# Fitting a minibinder to an enolase N-terminal domain

How does a small protein hold on to a greasy surface with polar edges? This site, on an enolase N-terminal domain-containing protein from Sauria, spreads nonpolar side chains across helices and strands, with acids and hydroxyls close by. A binder has to cover the former without stranding the latter.

The target sequence: MEADTDVRLRREAAEYYRGHRVPQRMEEALNALFPLRPADLYGELANYFSTFSKAPVVCKLAARKVLDGVGQPTLEVEIYCTVRNYEKRICSAIISSHYQIPENALSETTEADERERNVTTAVEWVNESLSTMLRDLKPTDQCEIDTMLG

The starting binder, 93 residues long: SLSITFSEEGSELFEFYEEAVEEAEGEGPEEVAEKVLKRLSKDDSKLARLFRRIRRRLRRMLRSKGVSSSLKRLVAKVVMVVIIMLLAFYRNN

The structures were modelled, and every verdict on binding is a prediction drawn from those models, with nothing measured. The binder began by touching the target mainly through helices 3 and 4. Each variant was made from the best design so far, the working design, and compared with it.

## F6->Y, E9->Q and L74->S

Binder F6 grazed target S92, E9 had no steady partner, and L74 sat against target L75, N118, V119 and A122. With these mutations, the prediction was for far worse binding. No reliable pose emerged. Putting a small hydroxyl in place of a well-packed leucine was the likeliest cause, though it was not tested alone.

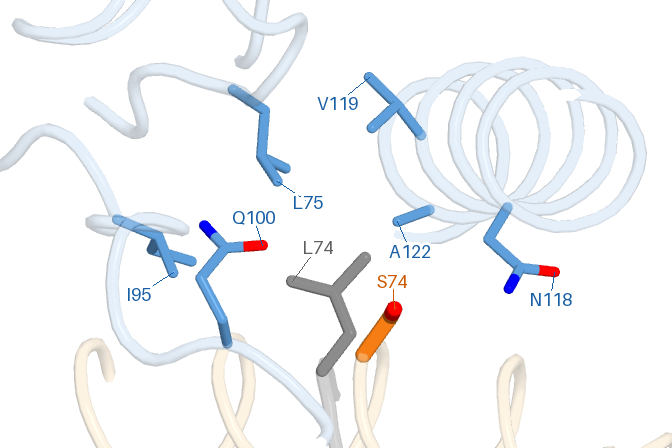
Binder L74->S near target L75, N118, V119 and A122, with the old side chain gray, the new one orange and target residues blue. These views use one predicted model apiece and draw its polar contacts as dashes; the text counts only contacts that most of the models share.

## K46->R and Y90->G

Binder K46, in helix 3, formed a salt bridge with target D141, while Y90, in helix 4, lay on target P139 and T140. Together, the mutations were a predicted improvement, and both were kept. R46 met target Q142, G90 hardly reached the loop, and binder S3 gained a hydrogen bond to target S92. Removing the ring may have let the binder resettle, but the credit could not be divided.

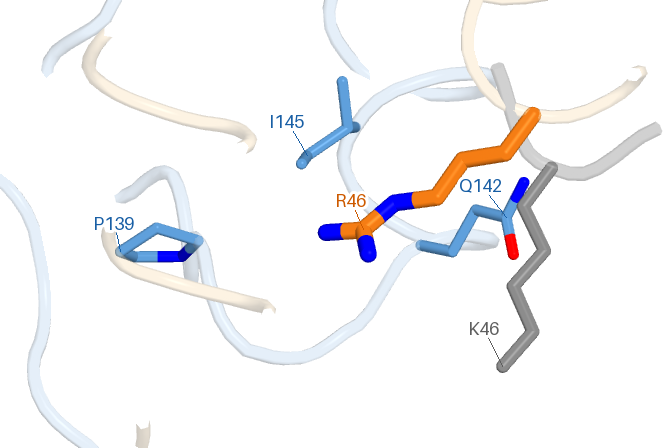
K46->R near target P139, Q142 and I145, with the old binder laid onto the new pose.

## F6->W, R49->L and L71->P

Binder F6 brushed target I94, R49 paired with target D146, and L71 rested on target N118 and T121. Carrying these mutations, the variant was probably a weaker binder than the working design. W6 reached target S96 and P71 kept the leucine's partners, but the salt bridge and several N-terminal contacts disappeared. Proline, lacking a backbone NH, may also have strained helix 4.

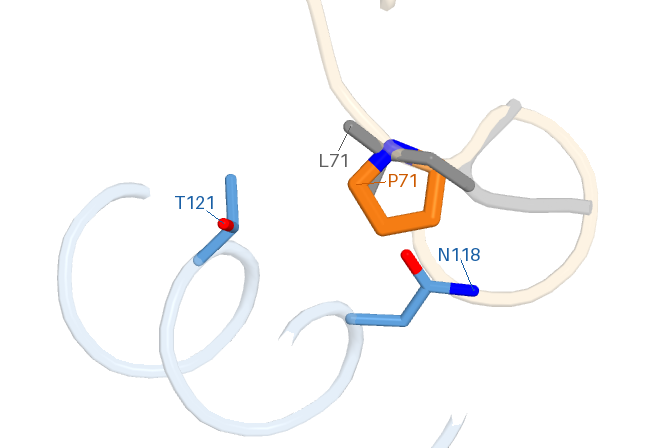
L71->P beside target N118 and T121.

## S45->H and L74->H

Binder S45 was a loop residue with no lasting contact, whereas L74 nestled among target L75, N118, V119 and A122. Once both were histidines, the binder was expected to bind far worse. Neither held the target, and the pose moved. A polar ring probably suited the largely nonpolar pocket around position 74 poorly.

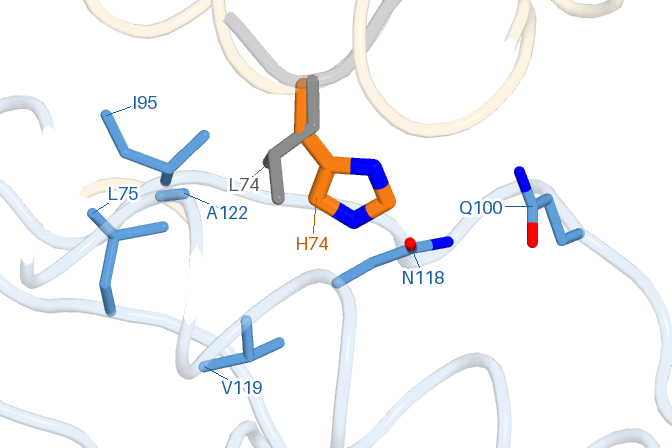
L74->H near target L75, N118, V119 and A122.

## F14->Q

Binder F14, in helix 1, made no steady contact with the target. Glutamine there was a neutral change for predicted binding. It found no partner either, and although binder L2 slipped off target I90, position 14 seemed to matter little.

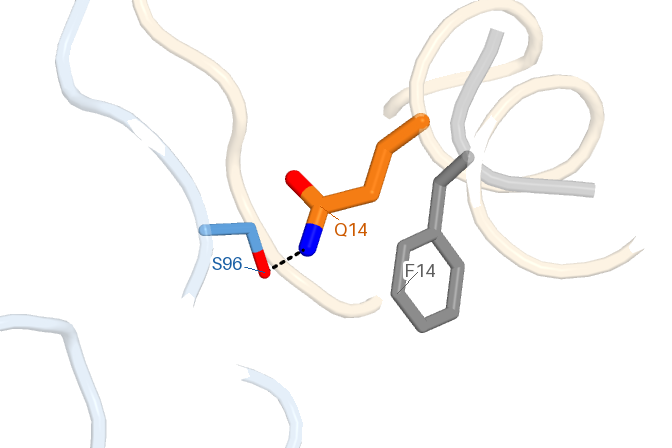
F14->Q and target S96, with the old binder laid onto the new pose.

## S3->D and K77->D

Binder S3 hydrogen-bonded to target S92, while K77 lay along target I95 and Y99 and bonded to the Y99 backbone. With two aspartates, the variant was probably no different a binder. D3 lost its partner and D77 only skimmed the target, but in the shifted pose binder L13 reached target L149 and R46 paired with target D141. These gains may have offset the losses.

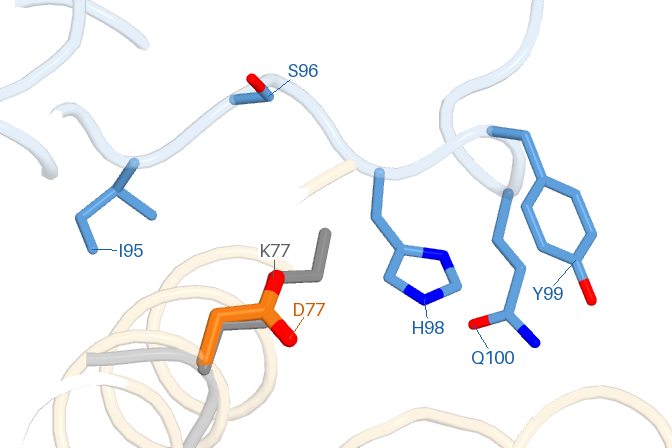
K77->D near target I95, S96, H98 and Y99.

## L13->E and L74->F

Binder L13 had no steady partner, and L74 occupied its pocket at target L75, N118, V119 and A122. With both mutations made, the binder was predicted to bind about equally well. E13 stayed free, while F74 kept three of those neighbours and exchanged target N118 for I95. The pocket apparently had room for a larger nonpolar side chain.

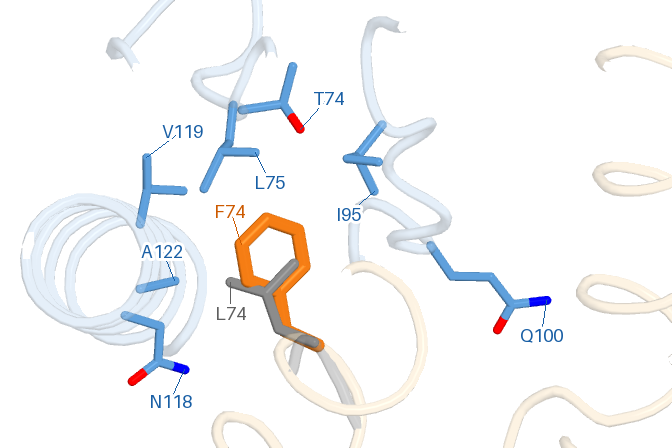
L74->F among target L75, I95, V119 and A122.

## V75->M and L86->E

Binder V75 leaned on target W125, and L86 on target I79 and P139. This pair was a large setback for predicted binding. M75 still met W125, but E86 retained only I79, and the pose shifted. Pressing a carboxylate into a hydrophobic patch costs it its water, which made L86->E the stronger suspect.

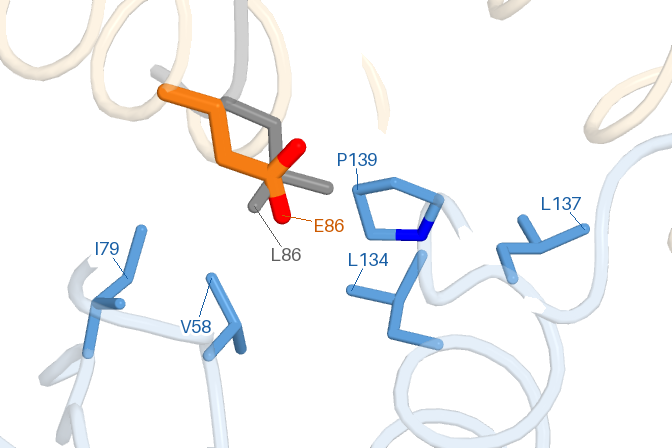
L86->E near target V58, I79, L134, L137 and P139.

## L50->V

Binder L50, in helix 3, touched target I145 and L149. Carrying valine, the variant was probably a stronger binder, and it became the working design. V50 lay on target L137, and binder R53 gained packing and a backbone hydrogen bond at target M133, although N-terminal contacts were lost. The shorter side chain seemed to let helix 3 seat differently.

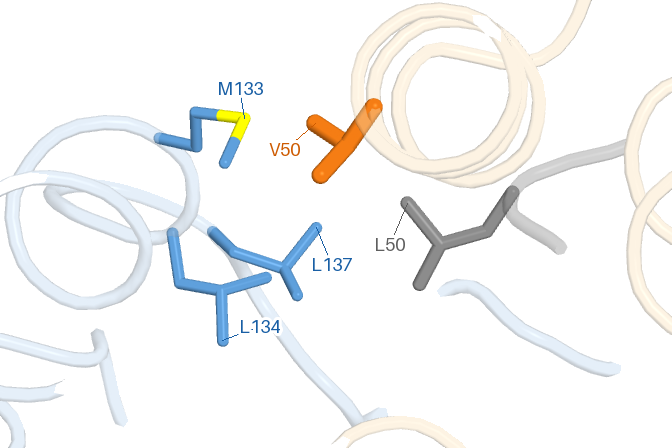
L50->V near target M133, L134 and L137, with the old binder laid onto the new pose.

## L47->P and F89->L

Binder L47 contacted target L137 and Q142, while F89 covered target P56, I90 and P139. With these mutations, the binder was expected to bind worse. P47 lost its hold, and L89 traded target P56 for C91. A proline disturbing helix 3, the loss of a broad aromatic face, or both could have been responsible.

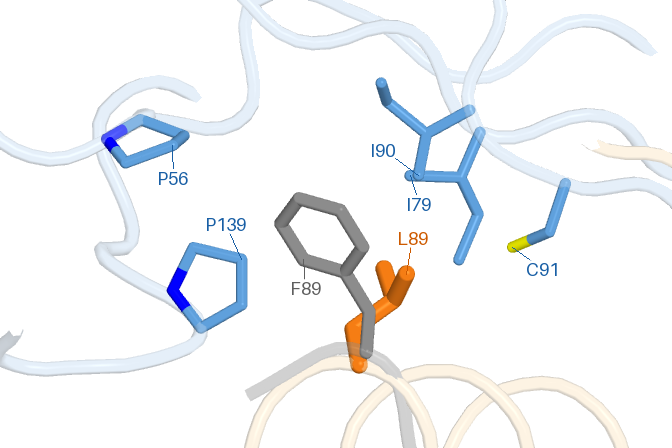
F89->L near target P56, I90, C91 and P139.

## L71->I, M85->N and R91->S

Binder L71 touched target N118 and T121, M85 stretched across target I79, C91, S92 and A93, and R91 paired with target D146. The combination was a large predicted setback. I71 kept its partners and added target A122, but N85 held only C91 and S91 held nothing. A short, polar amide was probably a poor cover for the target's strands.

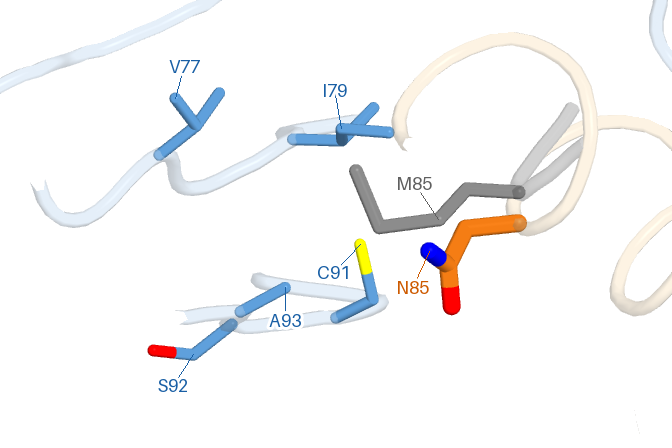
M85->N near target V77, I79, C91, S92 and A93.

## V50->A

Binder V50 rested on target L137. Carrying alanine, the variant was probably as good a binder as the working design, which stayed unchanged. A50 still reached L137, suggesting that a small nonpolar group was enough here.

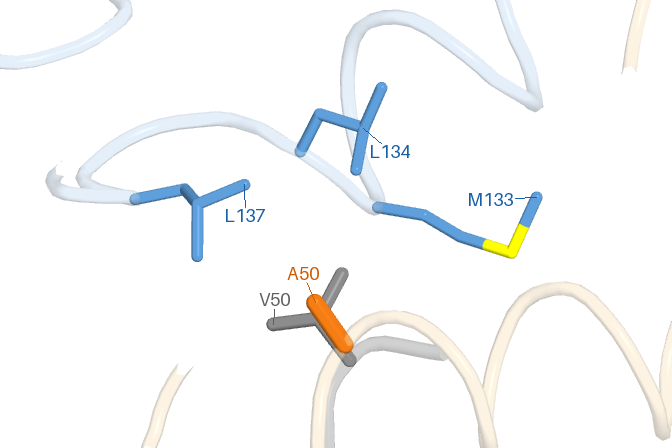
V50->A near target M133, L134 and L137.

## L71->P and V81->L

Both positions lay in binder helix 4, L71 against target N118 and T121, and V81 against target I95. With the two mutations, the binder was predicted to bind far worse. The model gave no dependable pose. Proline had kept its contacts in an earlier, milder setback, so crowding by the larger L81 may have added to any helix strain.

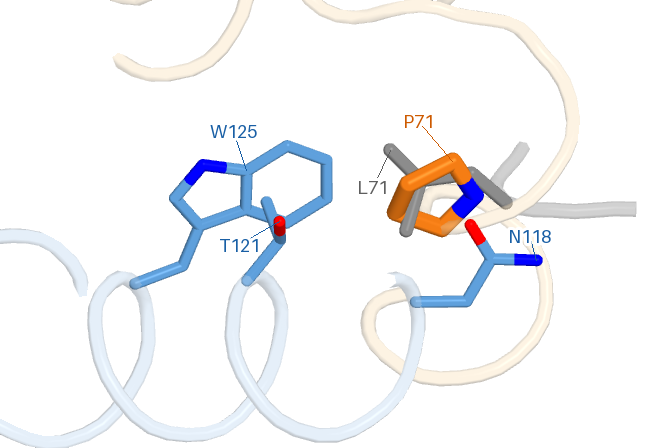
L71->P near target N118, T121 and W125.

## L47->I, R53->A and R91->K

Binder L47 met target L137 and Q142, R53 lay on target M133 and bonded to its backbone, and R91 paired with target D146. These mutations were a setback for predicted binding. None of the replacements held the target, and binder V50 and R57 lost contacts too. Helix 3 appeared to have loosened, though no single mutation could be blamed.

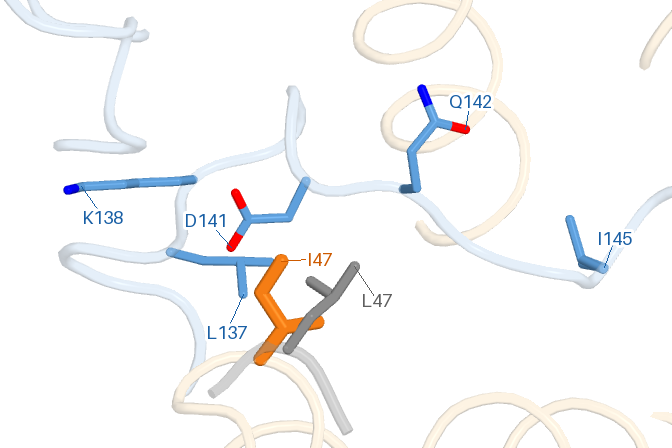
L47->I near target L137, K138, D141, Q142 and I145.

## R91->H

Binder R91, late in helix 4, made a salt bridge with target D146. Carrying histidine, the variant was probably no stronger or weaker a binder. The bridge vanished without replacement, so it seemed to be worth little, as often happens where water competes for charges. That also pointed away from position 91 in the earlier setbacks involving it.

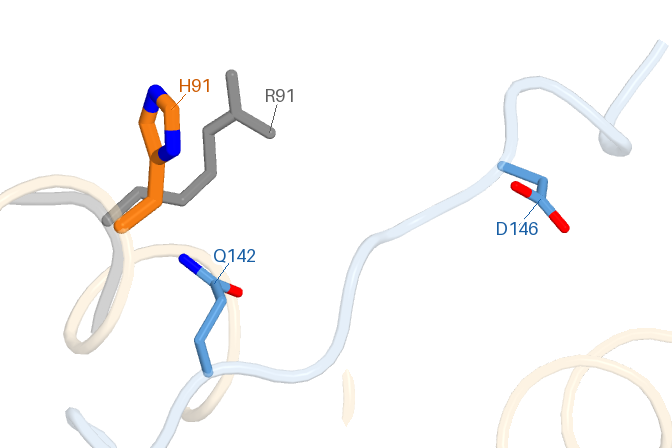
R91->H near target Q142 and D146.

## I54->L, S68->N and K77->D

Binder I54 sat on target L130 and L134, the loop residue S68 hydrogen-bonded to target E114, and K77 grazed target I95 and S96. With all three mutations, the binder was expected to bind better, and they were carried forward. L54 moved onto target M133, and D77 remained peripheral. N68 bonded to both E114 and N118 of the target, taking over from binder S70. An amide can donate and accept hydrogen bonds, which plausibly suited this edge, but its contribution was not isolated.

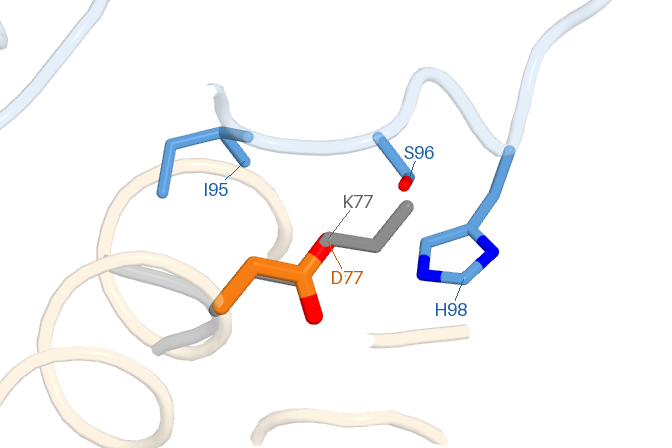
K77->D near target I95, S96 and H98.

## D43->M, R53->I and M85->L

Binder D43 brushed target T147 and M148, R53 lay on target M133, and M85 spanned target V77, I79, C91, S92 and A93. Together, these mutations were a predicted setback. M43 found no partner, I53 stayed on M133, and L85 lost V77. Branched leucine may have lacked methionine's reach, but the pose also moved, and the contacts did not settle the cause.

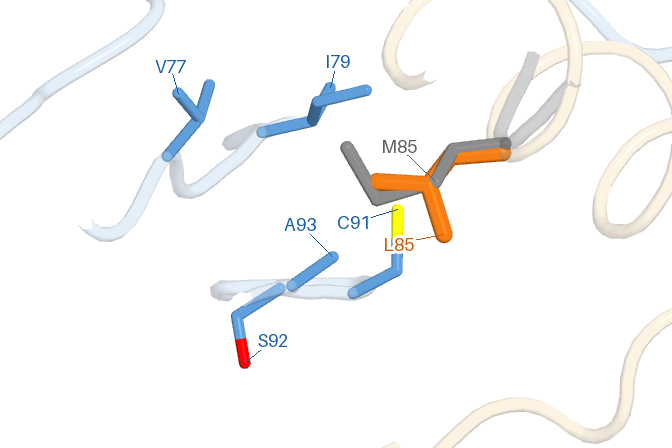
M85->L near target V77, I79, C91, S92 and A93.

## L54->K and L74->M

Binder L54 rested on target M133, and L74 on target L75, N118, V119 and A122. Carrying these mutations, the variant was probably a far weaker binder. M74 kept all of leucine's partners, whereas K54 made no steady contact and binder R53 also left M133. A charge facing a nonpolar surface was the likelier problem.

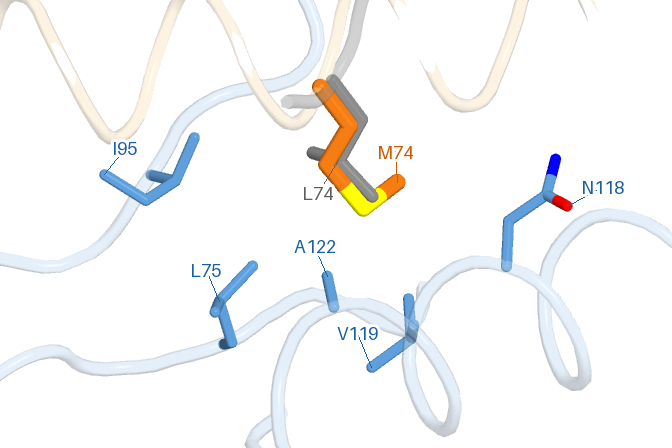
L74->M among target L75, N118, V119 and A122.

## What this target wants from a binder

The best design carried K46->R, L50->V, I54->L, S68->N, K77->D and Y90->G. It was predicted to bind far better than the start, with a confidently modelled interface.

Its sequence: SLSITFSEEGSELFEFYEEAVEEAEGEGPEEVAEKVLKRLSKDDSRLARVFRRLRRRLRRMLRSKGVNSSLKRLVADVVMVVIIMLLAFGRNN

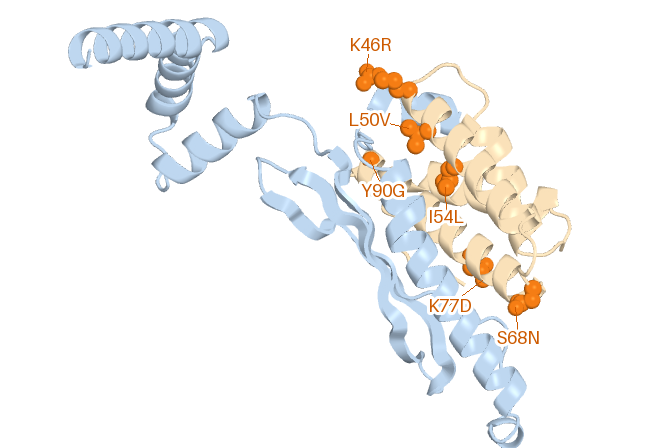
The whole final complex, with the target pale blue, the binder pale orange and the side chains that differ from the start as orange spheres.

The predictions favored a continuous nonpolar face on binder helix 4. Position 74 suited leucine or phenylalanine against target L75, V119 and A122. Binder M85 spanned the target's strands, with L86 on target I79 and F89 on target P56, I90 and P139. Binder valines 75, 78, 79, 81 and 82 completed that face against target W125, L75, I95 and L61.

On helix 3, the models favored leucines at 47 and 54 and a small residue, valine or alanine, at 50, covering target M133, L137 and M148, with binder R53 alongside. At the edges, the best design used hydrogen bonds from binder N68 to target E114 and N118, and from binder R57 to target S129. The salt bridge from binder R91 appeared dispensable.

The predictions disfavored polar or charged side chains at binder positions 54, 74, 85 and 86, and prolines at 47 and 71, although each was seen only alongside other mutations. Overall, they favored matching the shape of the nonpolar surface, sometimes with a smaller side chain, and keeping polar groups at the rim.